A nanobody against a luciferase domain-containing protein

The target was a luciferase domain-containing protein from an Acidobacteriota bacterium, possibly a single domain of it: MRNQIQQIQKEVISWNGVTSSPHRFGGIEFRFGDAEIGHLHLGGTLDIPFPISVRKQLLEEGLVEPHHYVPNSGWVTFRAAADNVPRALWLLQLSYLRYALKATRKLEPSGGPRTAALRQVFSELVRLVPRDTEAKEQPA

The starting nanobody, numbered sequentially along its chain, was: QVQLVESGGALVQPGGSLRLSCAASGFPFRLLIMRWYRQAPGKEREWVAGMMIITGSTSYEDSVKGRFTISRDDARNTVYLQMNSLKPEDTAVYYCNVPYREDYWGQGTQVTVSS

Predicted structure:
């Protein structure tokens, strides 16, 4: 249990711009600037915020669980263990990329190439979950 | 269909240099976090370095920081690990790792640092 928590913390805080701080009940909170990208409880429960549409897809594919306290939010829950640390990192990567790309978007007008790239990034990463039927209607 | 292939492992003297490559095929390369792990005989596999391709952000385990450098060639879907000032404790099989839909690993490449 603590080995998985320490491993996740060590790898995630190595990502550029990420810091960690205490979370309630002895947990660890990961942030990019002022945005929380997720938090990890002592028991290995990992809670991660996503846009509502991304949360919906992750739940439909069975990769995460609804958050037990805020079921109608963007939050999801994943139980980290020794054998699934890479999946925990993949989920945290998705949250981190959302905020990291959002930070670069502040340099553009609303809409434009970075907005399209952000949407494409999230669409492609969510496609790694085996759901591909809606993407086929994109015009060339 | 997806594949990670490491190469470049060799026998080198202490203080020497070596460059490892990890070619990623069948992946949307720009979306990857490409990571290097290593496993010394009788030890658990340990994280060494990583690069988030889309941002170019890099990170290093403390014992290699300043000696190892990750770089990439986007046209070849390849990540490199430049290893300088090599020490005997760097001796290990080096693995490329991508947490994608599943957790993907290459076959490994042996690095031996021996006087």
């Amino acid at each position: 249990m603590r080995n998985q928590i320490q491993q996740i913390q060590k790898e995630v805080i190595s990502w550029n711009g990420v810091t960690s701080s205490p979370h309630r009940f002895g947990g660890i909170e990961f942030r990019f600037g002022d945005a929380e990208i997720g938090h990890l409880h002592l028991g290995g429960t990992l809670d991660i915020p996503f846009p509502i549409s991304v949360r919906k897809q992750l739940l439909e594919e069975g990769l995460v669980e609804p958050h037990h306290y805020v079921p109608n939010s963007g939050w999801v829950t994943f139980r980290a263990a020794a054998d699934n640390v890479p999946r925990a990192l993949w989920l945290l990567q998705l949250s981190y990329l959302r905020y990291a790309l959002k930070a670069t978007r502040k340099l553009e007008p609303s809409g434009g190439p970075r907005t399209a790239a952000l949407r494409q990034v999230f669409s492609e990463l969510v496609r790694l979950v085996p759901r591909d039927t809606e993407a086929k209607e994109q015009p060339a | 269909q997806v594949q990670l292939v490491e190469s470049g492992g060799a026998l080198v003297q202490p203080g020497g240099s070596l460059r490892l490559s990890c070619a990623a095929s069948g992946f949307p390369f720009r979306l990857l976090i490409m990571r290097w792990y290593r496993q010394a005989p009788g030890k658990e596999r340990e994280w060494v370095a990583g690069m988030m391709i889309i941002t170019g952000s890099t990170s290093y385990e403390d014992s290699v920081k300043g000696r190892f450098t990750i770089s990439r060639d986007d046209a070849r879907n390849t990540v490199y690990l430049q290893m300088n000032s090599l020490k005997p404790e760097d001796t290990a099989v080096y693995y490329c790792n991508v947490p994608y839909r599943e957790d993907y690993w290459g076959q490994g490449t042996q690095v031996t640092v021996s006087s």

All structures and binding changes were computed, not measured, and reflect how a prediction model judged each variant's interface.

Round 1 made the mutation M52T in the binder's CDR2, where methionine lay against the target's Tyr96 and Leu97. It was predicted to be very harmful, and no reliable complex emerged. Threonine, short and polar, probably could not reach the hydrophobic patch that methionine covered.

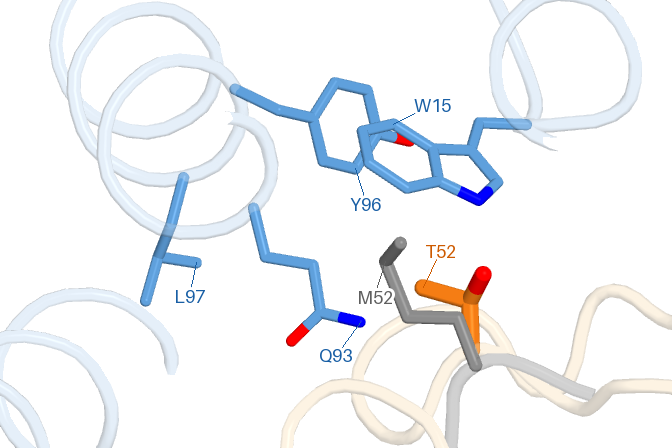
M52T near target Trp15, Gln93, Tyr96 and Leu97, with the old side chain gray, the new one orange and target residues blue. Each close-up shows one of several predicted models, with close polar atoms joined by dashes; some don't hold up in repeat predictions, and the text doesn't count them.

Round 2 combined L31K/D103Y. In CDR1, Leu31 contacted the target's Val121, Glu124 and Leu125, and its backbone hydrogen-bonded to Gln93; in CDR3, Asp103 rested on target Pro86. The variant was expected to be a far weaker binder and could not be placed with confidence. A charge beside valine and leucine may have been costly, though the tyrosine could also have been responsible.

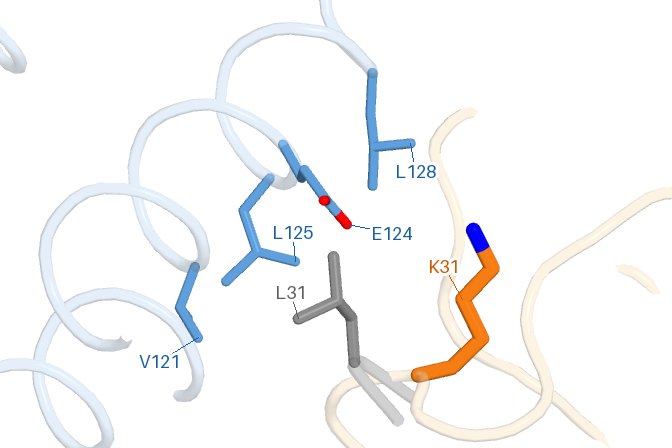
L31K, overlaid on the earlier pose, near target Val121, Glu124 and Leu125.

In round 3, S57K/E102D replaced a CDR2 serine lying against target Asn16 and a CDR3 glutamate that grazed target Arg87. The pair was predicted to do severe harm, leaving the binding mode uncertain. As the second mutation was conservative, crowding by lysine seemed the likelier cause.

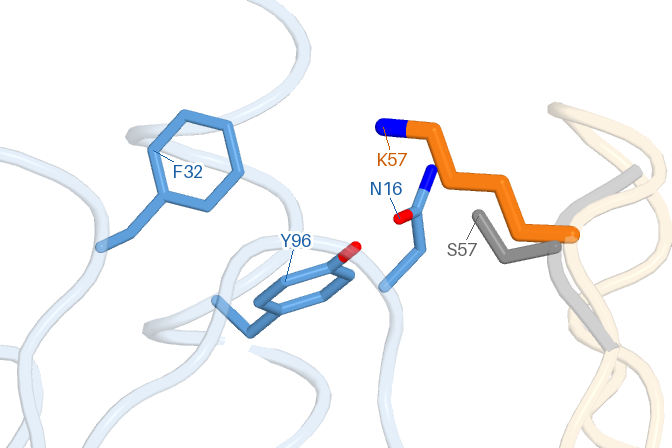
S57K, superimposed on the earlier pose, near target Asn16, Phe32 and Tyr96.

Round 4 introduced Y100T in CDR3, where the tyrosine leaned on target Leu128. This was predicted to be helpful, and the variant became the template, the best design so far and the basis for further mutations. Thr100 only brushed the target's Arg87 and Trp90, but binder Phe27 now met Leu128 and binder Arg101 met Trp90. Removing the ring may have let other side chains settle closer.

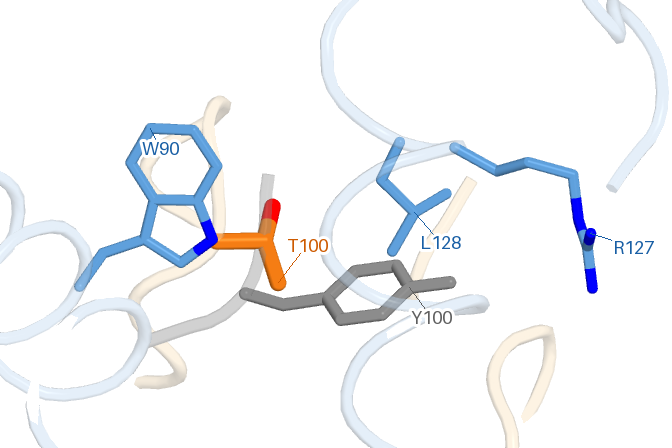
Y100T with target Trp90, Arg127 and Leu128.

Round 5 paired L31T/R35H in CDR1. Leu31 touched the target's Val121 and Glu124 and bonded to Gln93 through its backbone, while Arg35 formed a salt bridge with target Glu11 and touched Leu89. The variant was expected to be a stronger binder and took over as the template. Thr31 kept the leucine's contacts and added Leu125, and His35 hydrogen-bonded to Glu11. Binder Ser59 and Asn97 gained contacts with Glu11 and Pro86, respectively. Shorter side chains perhaps allowed a snugger fit, though neither mutation could be credited alone.

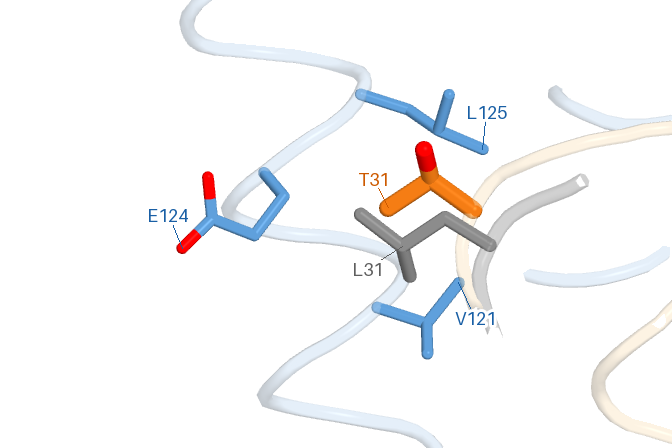
L31T beside target Val121, Glu124 and Leu125.

Round 6 tested G50R at a CDR2 glycine just within reach of target Glu11. The mutation was predicted to be highly harmful, and the model found no convincing arrangement. Although arginine could in principle pair with glutamate, the site probably had too little room for it.

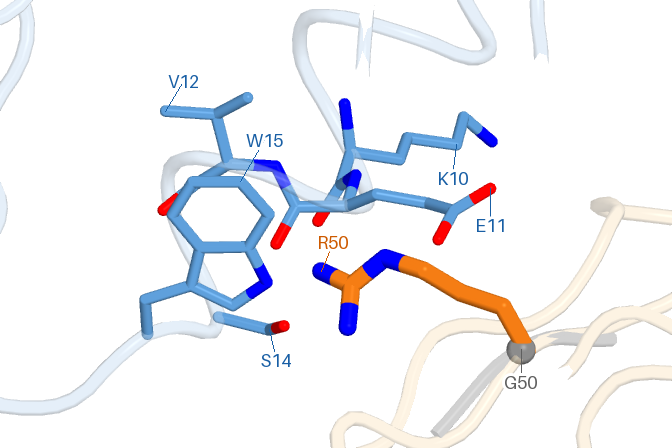
G50R, laid onto the earlier pose, near target Lys10, Glu11, Ser14 and Trp15.

Round 7 made T58V/R101E. Thr58 in CDR2 skimmed target Ser14. Arg101 in CDR3 formed a salt bridge with target Glu61, contacted Leu63 and Trp90, and hydrogen-bonded through its backbone to Arg87, although it lay near the like charge of Arg131. A much weaker binder was expected, with no dependable pose. Charge reversal facing Glu61 was the plausible cause, but it was not tested separately.

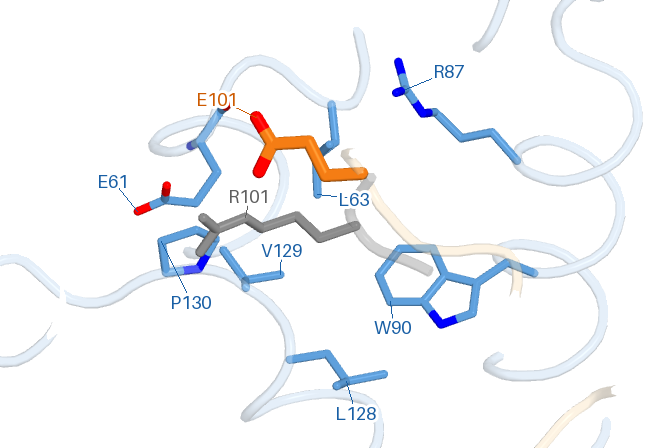
R101E among target Glu61, Leu63, Arg87 and Trp90.

In round 8, M52W/S57Q altered CDR2. Met52 now nestled against the target's Trp15, Gln93 and Tyr96, while Ser57 touched Ser14 and Trp15 and hydrogen-bonded to the Ser14 backbone. Together the mutations were predicted to be very harmful, and the complex became ill defined. Either larger side chain might have overfilled its site.

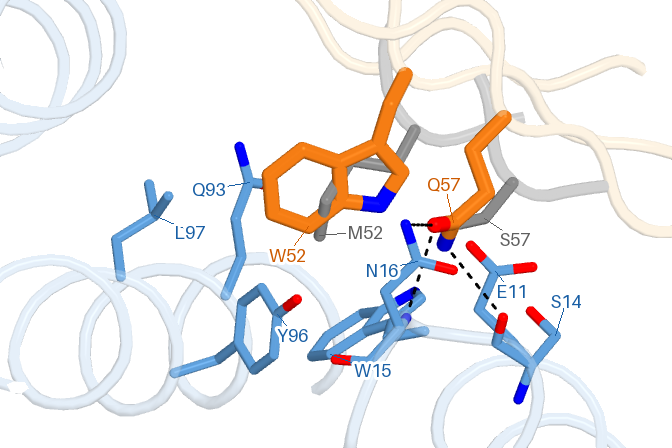
M52W/S57Q near target Ser14, Trp15, Gln93 and Tyr96.

Round 9 joined S59P/P99W. Ser59, in CDR2, abutted target Glu11, and Pro99, in CDR3, sat against target Pro86 and Trp90. The result was expected to be a far weaker binder and docked in no trustworthy way. Proline, which lacks a backbone NH, may have disturbed the strand at position 59, though the tryptophan's share was unresolved.

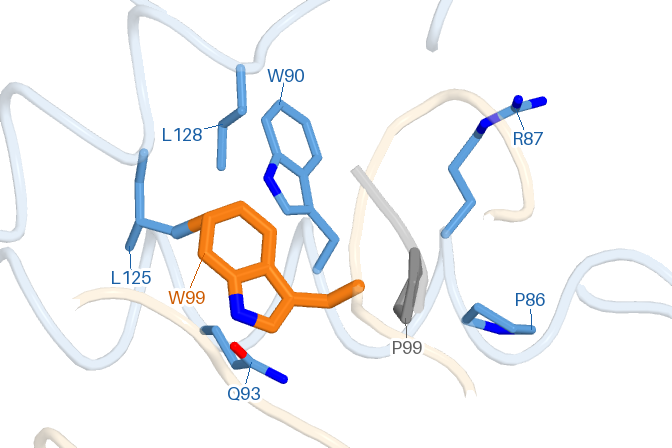
P99W near target Pro86, Arg87 and Trp90.

Round 10 applied E102G to the glutamate that grazed target Arg87. It was predicted to be harmless but no help, so the template stayed. Gly102 made no lasting contact, suggesting that the glutamate had contributed little.

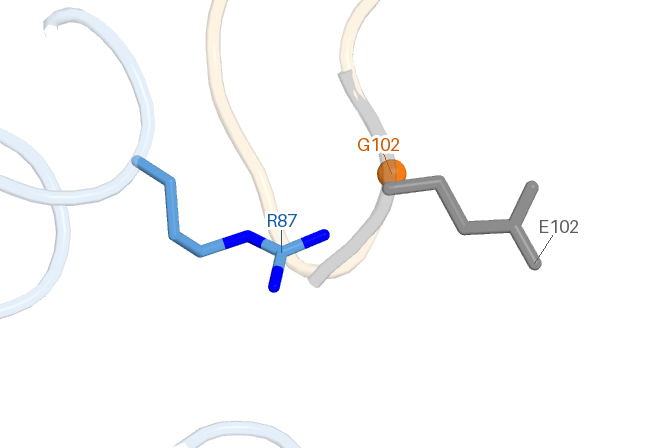
E102G beside target Arg87.

Round 11 brought G50A/T100I to two residues in slight contact with target Glu11 and Trp90, respectively. This pair was predicted to be neutral and was not kept. Ala50 pressed against Glu11 and Ile100 still only brushed Trp90, while binder Trp47 lost a hydrogen bond to Glu11 and binder Asn97 left Pro86. Position 50 apparently had space for a methyl group, with gains and losses perhaps cancelling.

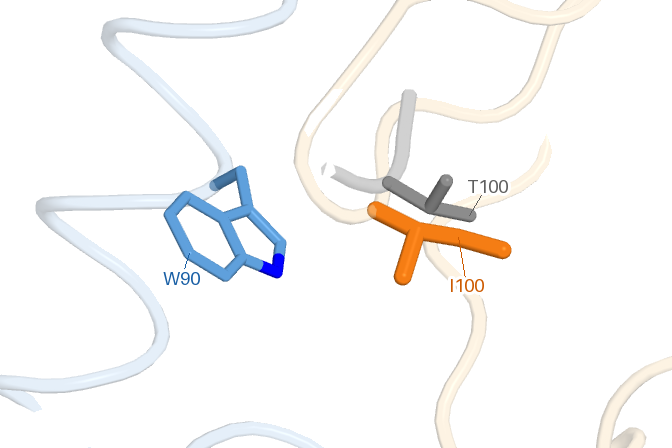
T100I beside target Trp90.

In round 12, T58R/N97D changed the threonine skimming target Ser14 and a CDR3 asparagine resting on target Pro86. Serious harm was predicted, and the binder's placement was unreliable. Either new charge might have been hard to accommodate beside these uncharged partners.

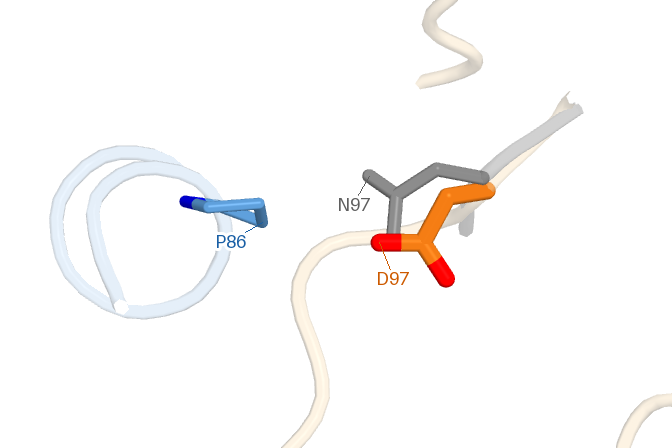
N97D, overlaid on the earlier pose, near target Pro86.

Round 13 made E102Y/D103L, replacing the acidic CDR3 residues that grazed target Arg87 and rested on target Pro86. The variant was expected to be a stronger binder and was adopted as the template. Tyr102 made only glancing contact with the target's Arg87 and Arg131, whereas Leu103 lay against both Pro86 and Arg87. Leucine probably suited the proline ring and arginine's aliphatic stem better than aspartate had, although it was not tried alone.

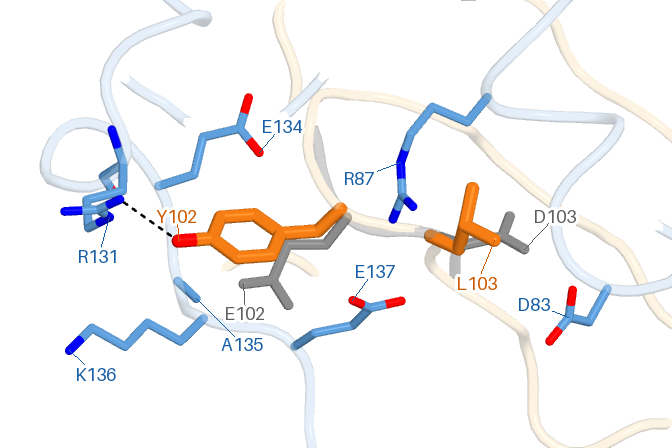
E102Y/D103L near target Asp83, Arg87 and Arg131.

Round 14 tried T31L/L103E. Thr31 held the backbone bond to target Gln93 and touched Val121, Glu124 and Leu125; Leu103 covered target Pro86 and Arg87. The pair was predicted to be harmful and was dropped. Leu31 reproduced the threonine's contacts, but Glu103 retained only Pro86, and binder Arg101 lost touch with target Arg131. This hinted again that position 103 favored a nonpolar side chain over an acid.

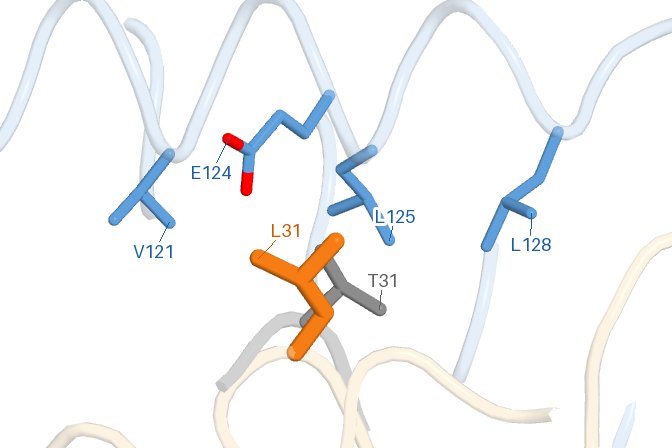
T31L with target Val121, Glu124, Leu125 and Leu128.

Round 15 combined R101K/Y104L in CDR3. Arg101 bridged to target Glu61, hydrogen-bonded to Arg87 and the Val129 backbone, and contacted Leu63, Trp90, Pro130 and Arg131; Tyr104 had no steady partner. A much weaker binder was expected. Lys101 kept only the backbone bond to Arg87 and the contact with Pro130, and Leu104 stayed off the target, although binder Arg30 gained target Val121. Positive charge alone seemed insufficient without arginine's broad, multiply bonding guanidinium group.

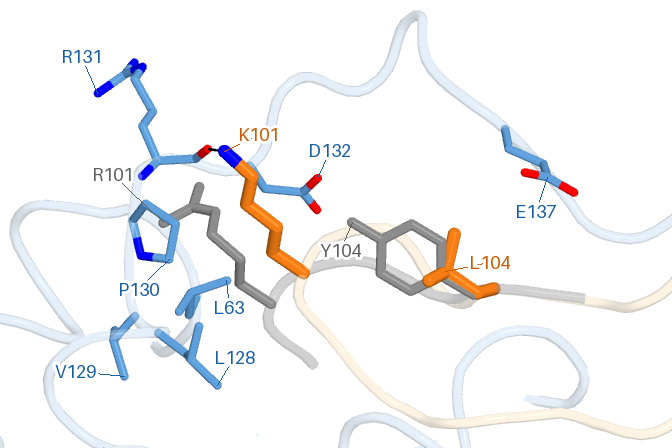
R101K/Y104L near target Leu63, Val129, Pro130 and Arg131.

In round 16, L32H/G50D replaced a CDR1 leucine marginally touching target Gln93 and the glycine near target Glu11. The combination was predicted to be severely harmful and yielded no credible complex. Aspartate in a tight space beside another acid was a likely cause, though the histidine may have contributed.

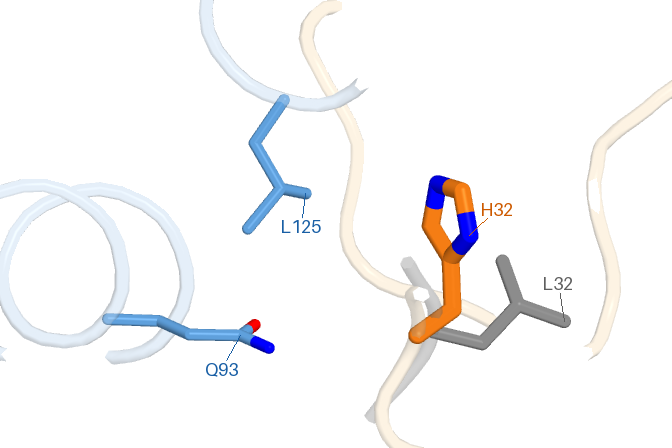
L32H near target Gln93 and Leu125.

Round 17 introduced I33Y/I54S. Ile33 in CDR1 fitted against the target's Trp15, Leu89 and Gln93, and Ile54 in CDR2 against Val121. The variant was expected to be a weaker binder. Tyr33 hydrogen-bonded to Glu11 and Trp15 but gave up Leu89, Ser54 only grazed the target, and binder His35 lost its close fit to Glu11 and Pro86. Binder Arg30 gained Val121 and a salt bridge to target Glu124, but the new polar bonds apparently did not repay the lost packing.

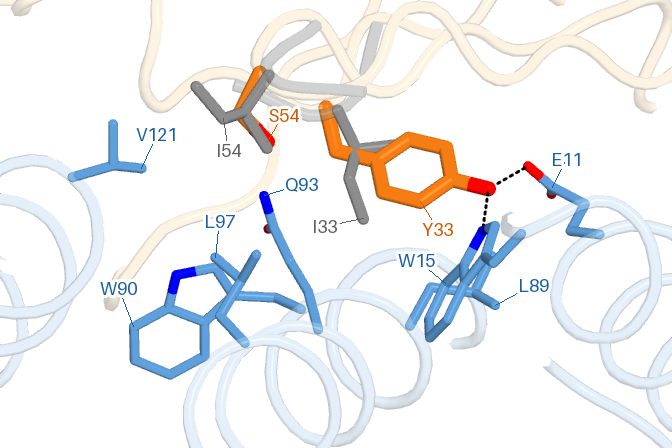
I33Y/I54S near target Glu11, Trp15, Leu89, Gln93 and Val121.

Round 18 made P99W/Y102T, at the proline against target Pro86 and Trp90 and the tyrosine near target Arg87 and Arg131. The pair was predicted to be harmless, without benefit, and the template was retained. Trp99 added the target's Leu63 and Arg87, while Thr102 had no steady partner. Binder Phe27, Ile54 and Thr55 gained contacts, but binder Tyr37 and Asn97 left Pro86 and Arg101 fitted less closely against target Glu61. Since tryptophan was tolerated here, S59P became the likelier culprit in round 9.

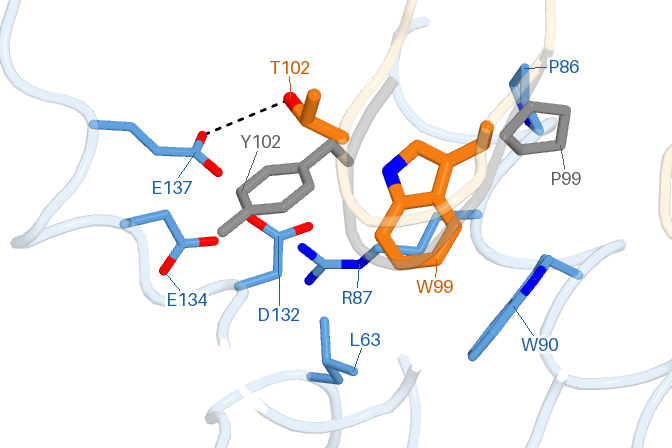
P99W/Y102T near target Leu63, Pro86, Arg87 and Trp90.

The best design overall came from round 13 and carried L31T/R35H/Y100T/E102Y/D103L. It had a confidently modelled interface and was expected to be a far stronger binder than the starting nanobody.

Its sequence was: QVQLVESGGALVQPGGSLRLSCAASGFPFRTLIMHWYRQAPGKEREWVAGMMIITGSTSYEDSVKGRFTISRDDARNTVYLQMNSLKPEDTAVYYCNVPTRYLYWGQGTQVTVSS

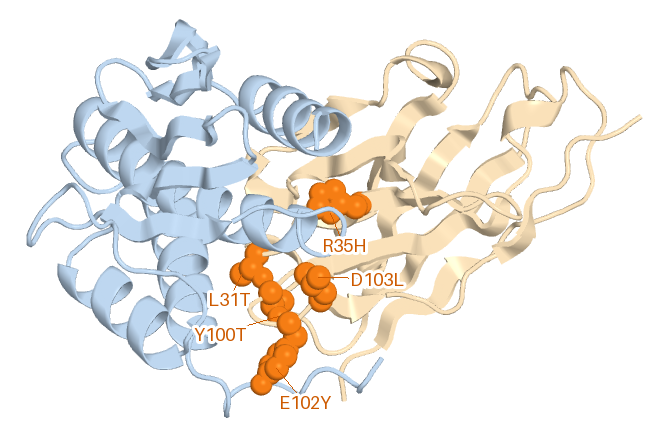
The final complex, with the target pale blue, the binder pale orange and side chains that differ from the start as orange spheres.

The predictions favored a binder anchored by arginine at position 101, reaching the target's Glu61, Trp90 and Val129 backbone. They favored hydrophobic side chains of moderate size: Ile33 and Met52 around target Trp15 and Gln93, Ile54 on target Val121, and Leu103 on target Pro86 and Arg87. Compact polar residues appeared to suit the rest, with binder Thr31 on the target helix bearing Val121 and Leu125, binder His35 and Ser59 at target Glu11, and binder Ser57 at target Ser14. Position 100 did better with threonine or isoleucine than with tyrosine, while 102 was permissive and 99 could accept tryptophan. The clearest things to avoid were threonine at 52 and anything large at 50. On the less certain evidence of paired mutations, the predictions also disfavored replacing Arg101, long side chains at 57, proline at 59 and an acid at 50 or 103.